The target is a bacterial DUF5615 domain-containing protein.

Target sequence: MKLLIDENISPIVTEHLRSLGYDVKSIRECCKGYDDEKVVEIALHEERTIITYDLDFGDLYRNFGVSSIILRLRTRNPAIAVKYLVSYLLIMKEHQIDMKGKLAVVTEGKIRTIG

Starting minibinder: MSKLEILKTLFKIFKEAVERGDDENAIDILESVLEEFLEENEEDSEELRRLKREVREFIERFKRRRESQ

The predicted pose of the binder on its target:
């Protein structure tokens, strides 16, 4: 699974995902200041799943089919956020679920997948 | 996917990683992920409370074995 980390997500998350062997591209590293449409372009072109806190990616998913994981957590503490994200990715891998064309919403107690 | 299903799946993944002898850093990350889901909650079902207890006991035994080596 190839990932694209939105700019508002801490570098700690990127580091943890890479240490677990994920193919991660970070907007913060390559593309500071890009708006959401540019982020979607990169994701579609490189076939990456977007990871973001921004609920606007729900509309972008509906409009463009860009694979997305939206974190709807009560905190943005990166040490906590990475744990919920990793739990979702591990579950997807365990169940052999492909994110292509899917939107996931991850909360502390529930994961919802659309598509 | 409910908390119960999430915890069951993560516990399975953790146990298999320990049995395979995966890299210690990977196992530490999996343990920390698993521990995030163990906080007691008054709304937890009896089944979920029992599973949380089982997971905590497994982690405790794993840590004791590692420290005794």
């Amino acid at each position: 699974m190839k990932l694209l980390i939105d700019e508002n997500i801490s570098p700690i998350v990127t580091e943890h995902l890479r240490s677990l062997g994920y193919d991660v591209k970070s907007i913060r590293e390559c593309c500071k200041g890009y708006d959401d449409e540019k982020v979607v372009e990169i994701a579609l072109h490189e076939e990456r799943t977007i990871i973001t806190y921004d609920l606007d990616f729900g509309d972008l998913y509906r409009n463009f089919g860009v694979s997305s994981i939206i974190l709807r957590l009560r905190t943005r503490n990166p040490a906590i956020a990475v744990k919920y994200l990793v739990s979702y990715l591990l579950i997807m891998k365990e169940h052999q679920i492909d994110m292509k064309g899917k939107l996931a919403v991850v909360t502390e107690g529930k994961i919802r997948t659309i598509g | 996917m409910s908390k119960l299903e999430i915890l069951k799946t993560l516990f399975k993944i953790f146990k298999e990683a320990v049995e395979r002898g995966d890299d210690e850093n990977a196992i530490d990350i999996l343990e920390s992920v698993l521990e995030e889901f163990l906080e007691e909650n008054e709304e937890d079902s009896e089944e979920l409370r029992r599973l949380k207890r089982e997971v905590r006991e497994f982690i405790e035994r794993f840590k004791r074995r590692r420290e005794s080596q």

All structures and binding outcomes here are computed predictions, not measurements.

The first round edits the binder with Ser2→Phe, Leu30→Phe and Glu36→Tyr. Ser2 grazes the target's Gly109, Leu30 rests on its Leu90, and Glu36 forms a salt bridge with its Lys83 and a hydrogen bond with its Tyr84. Do these edits bring stronger predicted binding? No, it weakens greatly, and the binder has no reliable placement. Three added rings may crowd the interface, but no single edit can be blamed.

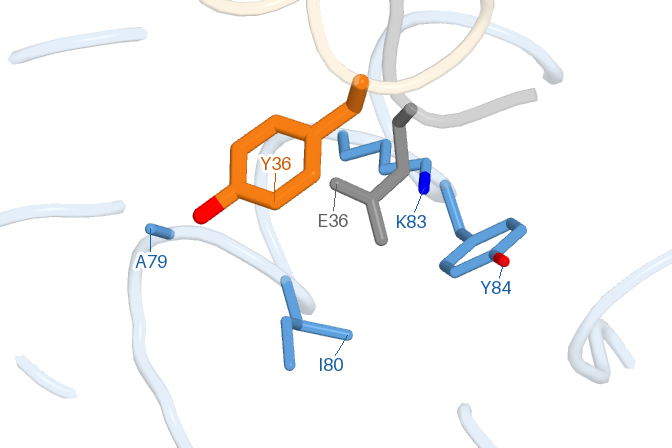
Glu36→Tyr near target Lys83 and Tyr84, with the old side chain gray, the new one orange and target residues blue. Here and below, any dashes link polar atoms that lie close in one sampled model; the description keeps to bonds found in a majority of the models.

Is a variant with Lys12→Arg, Glu36→Asp and Phe37→Arg predicted to bind worse than the start? Lys12 pairs with target Glu94, Glu36 with target Lys83, and Phe37 lies against target Tyr84 and Ser87. Yes, worse, with an uncertain pose. The first two edits conserve charge, so suspicion falls on replacing a hydrophobic ring with a charged side chain.

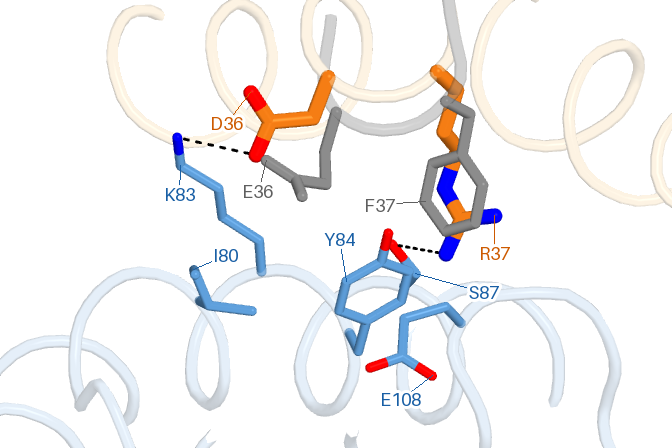
Glu36→Asp and Phe37→Arg near target Lys83, Tyr84 and Ser87.

Would Met1→Leu, Ile13→Val, Val33→Glu and Glu36→Tyr be worth keeping? On the target, Met1 touches Ile91, Ile13 meets Leu90 and Glu94, Val33 covers Lys83, Val86 and Ser87, and Glu36 bridges to Lys83. No, predicted binding declines steeply and no dependable pose emerges. Burying a charge at position 33 is one plausible cost.

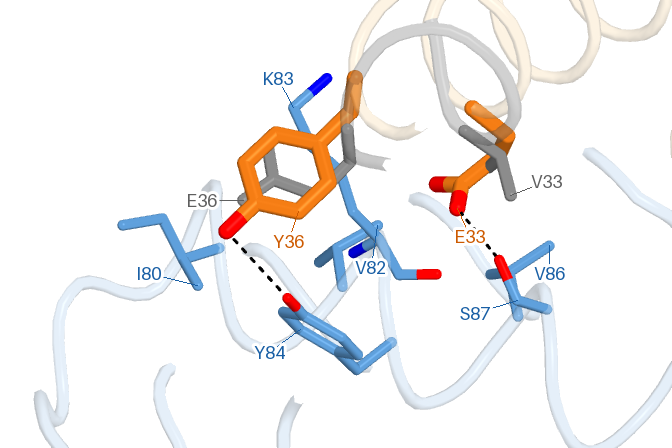
Val33→Glu and Glu36→Tyr near target Lys83, Tyr84, Val86 and Ser87.

What do Lys3→Arg, Ile6→Met, Leu30→Glu and Phe37→Val do to the strength of the complex? The old residues contact the target's Gly109, Ile91, Leu90 and Tyr84, respectively. The edits weaken the modelled complex severely and leave its geometry unresolved. A charge facing Leu90 and a smaller side chain at binder position 37 could both erode hydrophobic contact.

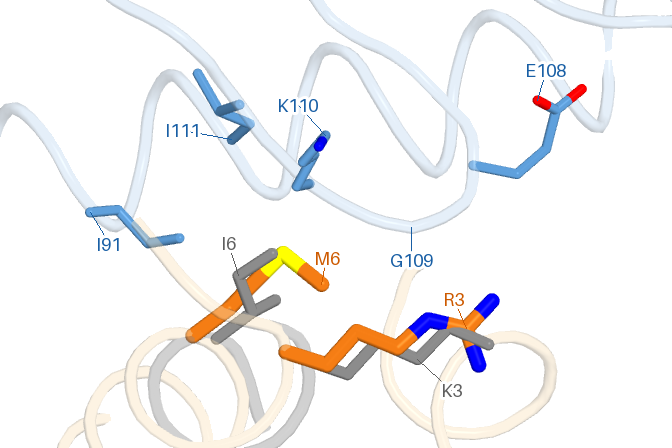
Ile6→Met and Lys3→Arg near target Ile91, Gly109 and Ile111.

What is the likely effect of Lys3→Arg, Lys12→Asp and Phe37→Leu, at positions touching target Gly109, Glu94 and Tyr84 in turn? Likely a large loss in binding, without a trustworthy pose. Asp12 would face Glu94 with a like charge, and the ring at binder position 37 is gone, so either may contribute.

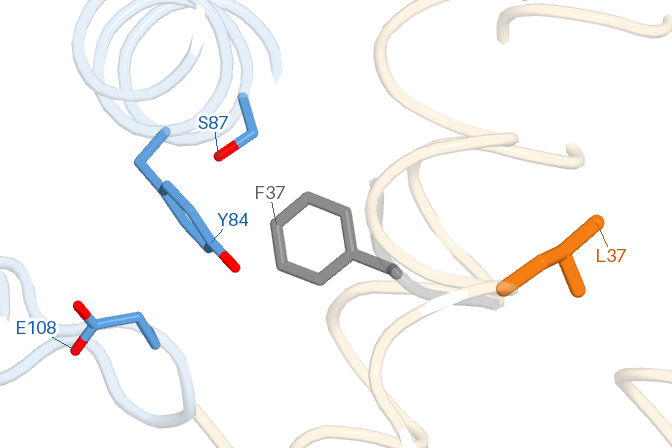
Phe37→Leu, overlaid on the earlier pose, near target Tyr84, Ser87 and Glu108.

How would Met1→Gln, Lys12→Asn and Glu36→Lys change the interaction? Met1 leans on target Ile91, while the other two form salt bridges with target Glu94 and Lys83. They are predicted to weaken it sharply, and the binder's position becomes uncertain. Neither bridge can form with these side chains, and Lys36 may repel Lys83.

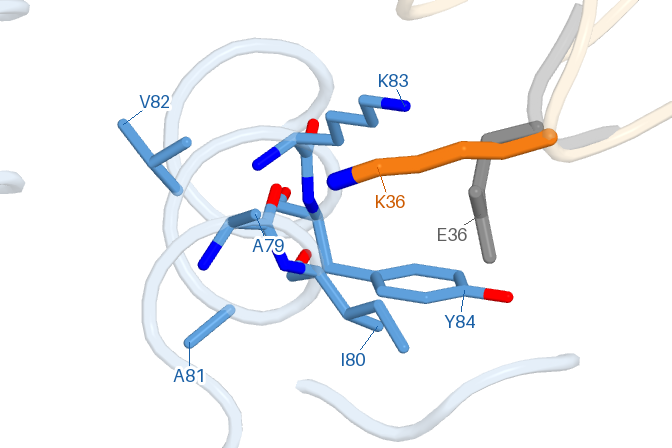
Glu36→Lys, overlaid on the earlier pose, near target Lys83 and Tyr84.

Does Ile6→Leu alone, where the binder's first helix touches target Ile91, bring stronger predicted binding? No, binding weakens in the model, which cannot place the binder firmly. The two side chains differ only in branching, and the contacts do not explain the loss.

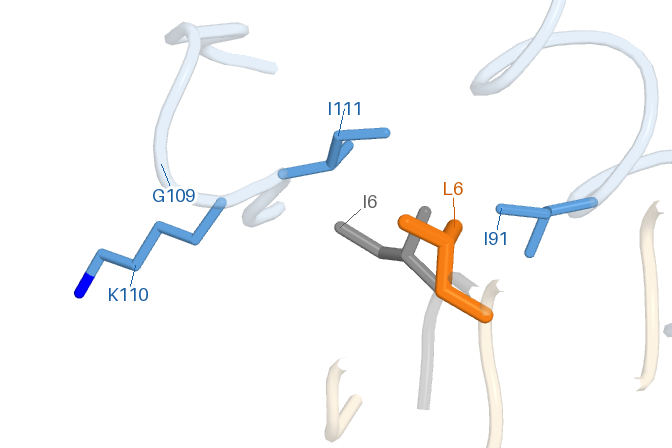
Ile6→Leu near target Ile91, Gly109 and Ile111.

Is a variant with Lys12→Ile, Glu16→Arg, Leu30→Ala and Phe37→Tyr expected to bind worse? Lys12 and Glu16 both sit by target Glu94, Leu30 meets target Leu90, and Phe37 meets target Tyr84 and Ser87. Yes, far worse, with no settled pose. Giving up the salt bridge at 12 and hydrophobic bulk at 30 may outweigh any attraction between Arg16 and Glu94.

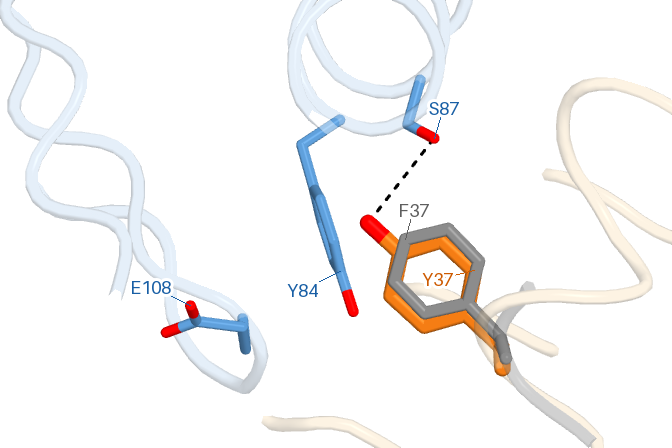
Phe37→Tyr near target Tyr84, Ser87 and Glu108.

Would Glu16→Asp be worth keeping, given that Glu16 lies near the like-charged target Glu94? Not especially: predicted binding barely changes, so the edit is dropped. The shorter Asp16 makes no lasting contact with the target, which suggests that the repulsion costs little.

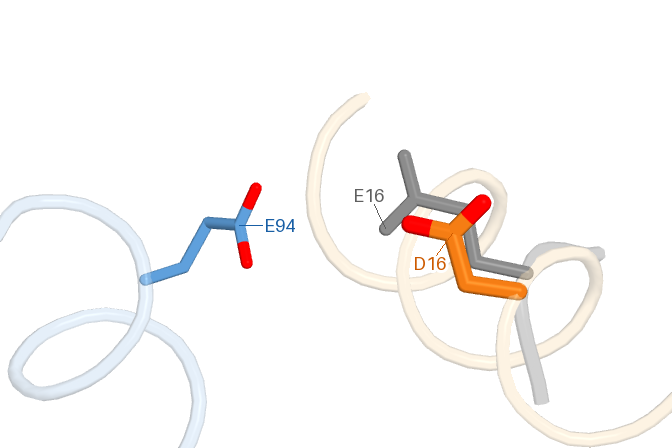
Glu16→Asp near target Glu94.

What do Leu10→Ile, Asn25→Met and Glu36→Gly do to the complex? On the target, Leu10 contacts Ser87 and Leu90, Asn25 brushes Ser19, and Glu36 engages Lys83 and Tyr84. They weaken predicted binding greatly and leave the pose in doubt. Glycine removes the side chain at 36 and may loosen the binder's second helix.

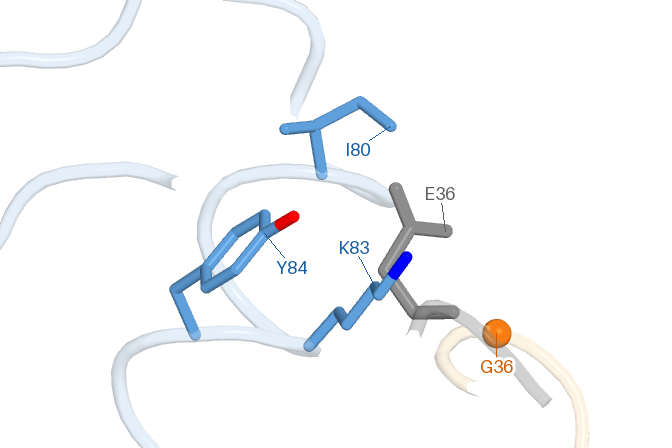
Glu36→Gly near target Lys83 and Tyr84.

What is the likely effect of Glu36→Met alone, replacing the partner of target Lys83 and Tyr84? Likely no real change in binding, and the starting design remains the best so far. Met36 loses the salt bridge and hydrogen bond but still lies against both residues. Those polar bonds therefore seem dispensable if suitable packing remains.

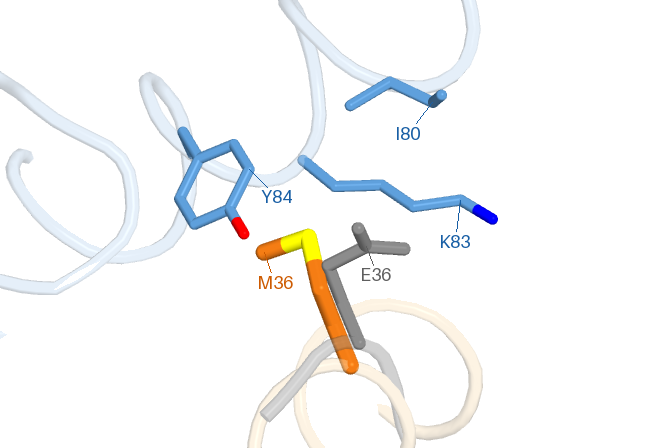
Glu36→Met near target Lys83 and Tyr84.

How would Phe37→Trp, on the ring that touches target Tyr84 and Ser87, change the interaction? It is predicted to strengthen it greatly, and the edit is carried forward. Trp37 keeps both contacts and adds a hydrogen bond to Ser87, although the binder's Glu36 loses its bridge to target Lys83. The indole probably suits this partly polar patch by offering a broader face together with a hydrogen bond donor.

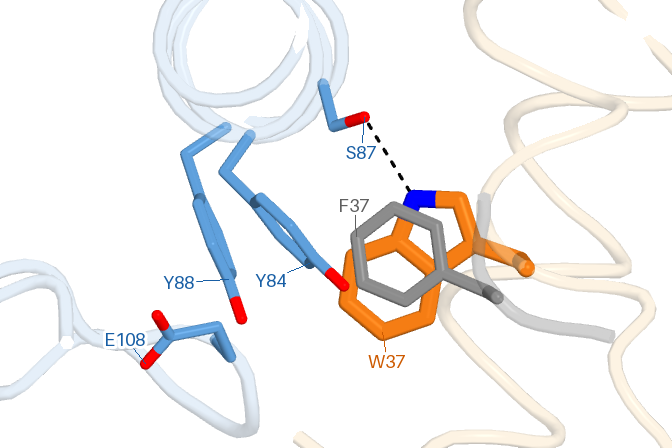
Phe37→Trp near target Tyr84, Ser87, Tyr88 and Glu108.

Does Leu10→Pro, facing target Ser87 and Leu90, bring stronger predicted binding than the best design so far? No, the two about match, and Leu10 stays. Pro10 touches the same residues while other contacts shift: binder Ile6 reaches target Ile111, for example, and binder Leu30 leaves target Leu90. Proline usually disrupts helices, but here gains and losses may cancel.

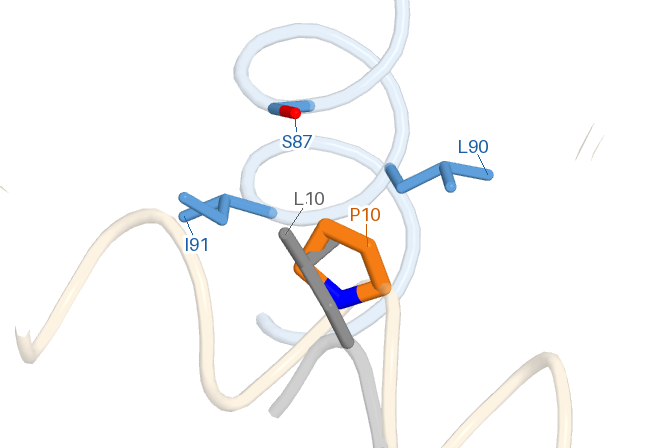
Leu10→Pro near target Ser87, Leu90 and Ile91.

Is a variant with Ile6→Leu, Leu30→Ile and Asn41→Phe predicted to bind worse? Ile6 touches target Ile91, Leu30 now touches target Leu20 and Leu90, and Asn41, in a loop, has no stable partner. No, it is far better, and all three edits are kept. Leu6 still meets Ile91, Ile30 retains Leu90, and Phe41 settles on target Gly109, whose lack of a side chain may leave room for a ring. Binder Thr9 also gains a hydrogen bond to target His95. The credit cannot be divided, and since Ile6→Leu lost on its own earlier, its effect may depend on context.

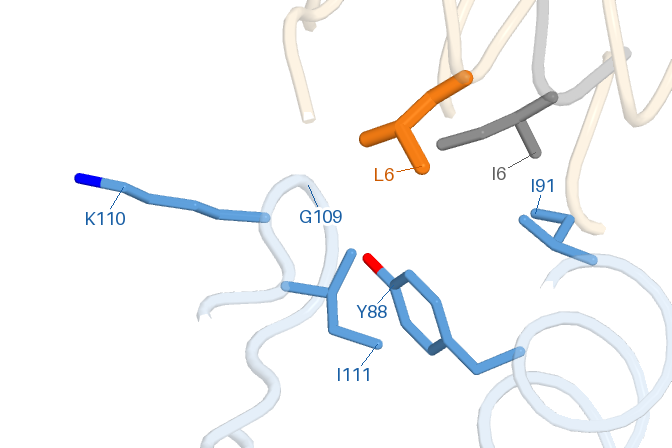
Ile6→Leu near target Tyr88, Ile91 and Ile111.

Would Leu6→Lys, Ala26→Ser, Ile29→Phe and Glu40→Arg be worth keeping? On the target, Leu6 meets Ile91, Ala26 skims Leu20, Ile29 rests on Lys83 and Val86, and Glu40 pairs with Arg74. No, predicted binding falls heavily and the pose is unreliable. Possible causes include a charge against Ile91 and repulsion between the new arginine and Arg74.

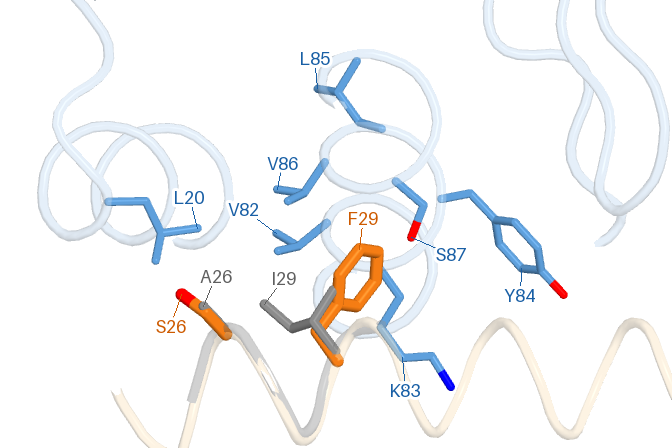
Ile29→Phe and Ala26→Ser, overlaid on the earlier pose, near target Leu20, Lys83 and Val86.

What do Lys3→Asp, Leu6→Ile, Lys12→Arg and Glu36→Asp do to the complex? Lys3 grazes target Gly109, Leu6 touches target Ile91, and Lys12 and Glu36 currently bridge to target Glu94 and Lys83. They weaken the modelled complex greatly. The binder shifts: Arg12 keeps its bridge, but Asp3 loses contact, Ile6 only brushes Ile91, and Asp36 trades its bridge for a backbone hydrogen bond to Lys83. Binder Met1 and Thr9 also lose target His95, so a loosened first helix may be responsible.

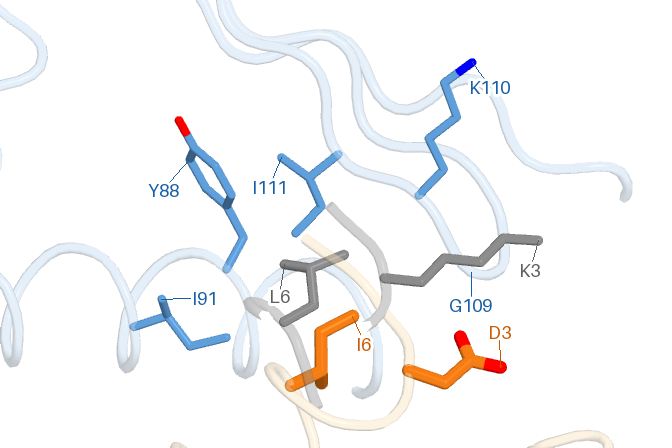
Leu6→Ile and Lys3→Asp near target Ile91, Gly109 and Ile111.

What is the likely effect of Leu10→Gly, Ile13→Val, Ile29→Val and Glu36→Ser? The first two positions cover target Ile91 and its neighbours, and the others contact target Lys83. Likely a large loss in binding, with no credible pose. Every edit shrinks a side chain, which probably thins the packing along both helices.

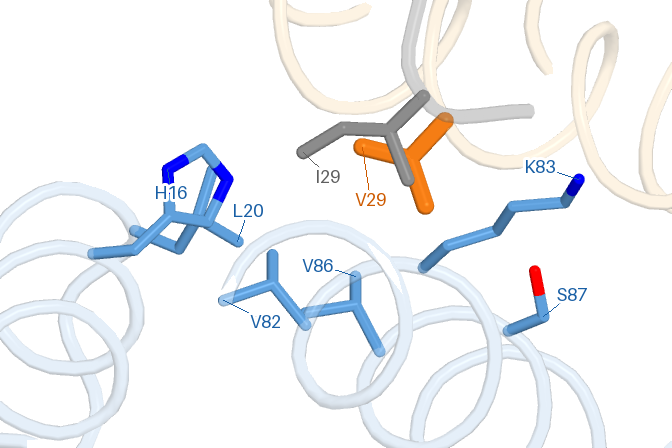
Ile29→Val near target Leu20, Lys83 and Val86.

How would Lys8→Arg, Lys12→Arg, Ala26→Leu and Glu36→Asp change the interaction? Lys8 has no regular partner, Lys12 pairs with target Glu94, Ala26 skims target Leu20, and Glu36 bonds to target Lys83 and Tyr84. They are predicted to strengthen it, and all four are kept. Arg8 stays free, Arg12 and Asp36 preserve the polar bonds, Asp36 also nestles against Tyr84, and Leu26 lightly reaches target Leu20, Val86 and Leu90. That wider hydrophobic reach may help, though no edit is isolated. Lys12→Arg and Glu36→Asp also appear together in losing variants, so their value seems to depend on the accompanying edits.

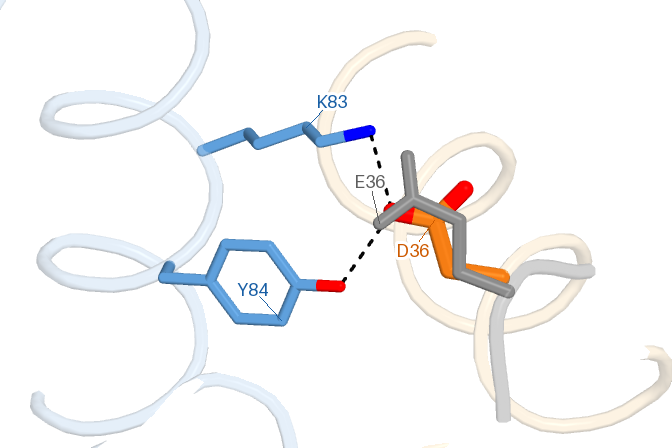
Glu36→Asp near target Lys83 and Tyr84.

This last variant is the best overall, predicted to bind far better than the start through a confidently modelled interface.

Final design: MSKLELLRTLFRIFKEAVERGDDENLIDIIESVLEDWLEEFEEDSEELRRLKREVREFIERFKRRRESQ

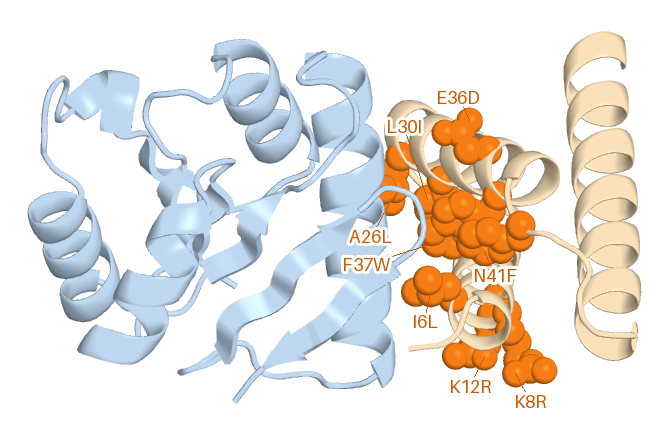
The final complex, with the target pale blue, the binder pale orange and side chains that differ from the start as orange spheres.

The predictions favor two binder helices that cover the target's helix from Lys83 to His95 with hydrophobic side chains. Binder Leu6, Leu10 and Ile13 surround target Ile91, while binder Ile29, Ile30 and Val33 cover the stretch from Lys83 to Leu90. The clearest single preference is tryptophan at binder position 37, which in the final model lies on target Tyr88 and Ile91 and hydrogen-bonds to the backbone of target Glu108. Phe41 and Leu26 extend the binder's hydrophobic surface, though each is supported only as part of a group.

Around this core, the favored design has a positive residue at 12 for target Glu94, threonine at 9 for target His95, and acids at 36 and 40 for target Lys83 and Arg74, although methionine serves about as well at 36 in the starting design. Judging from combined edits, the predictions disfavor charges at binder positions 6, 30, 33 and 37, reversed charges at the salt bridges, and shrinking several core side chains at once.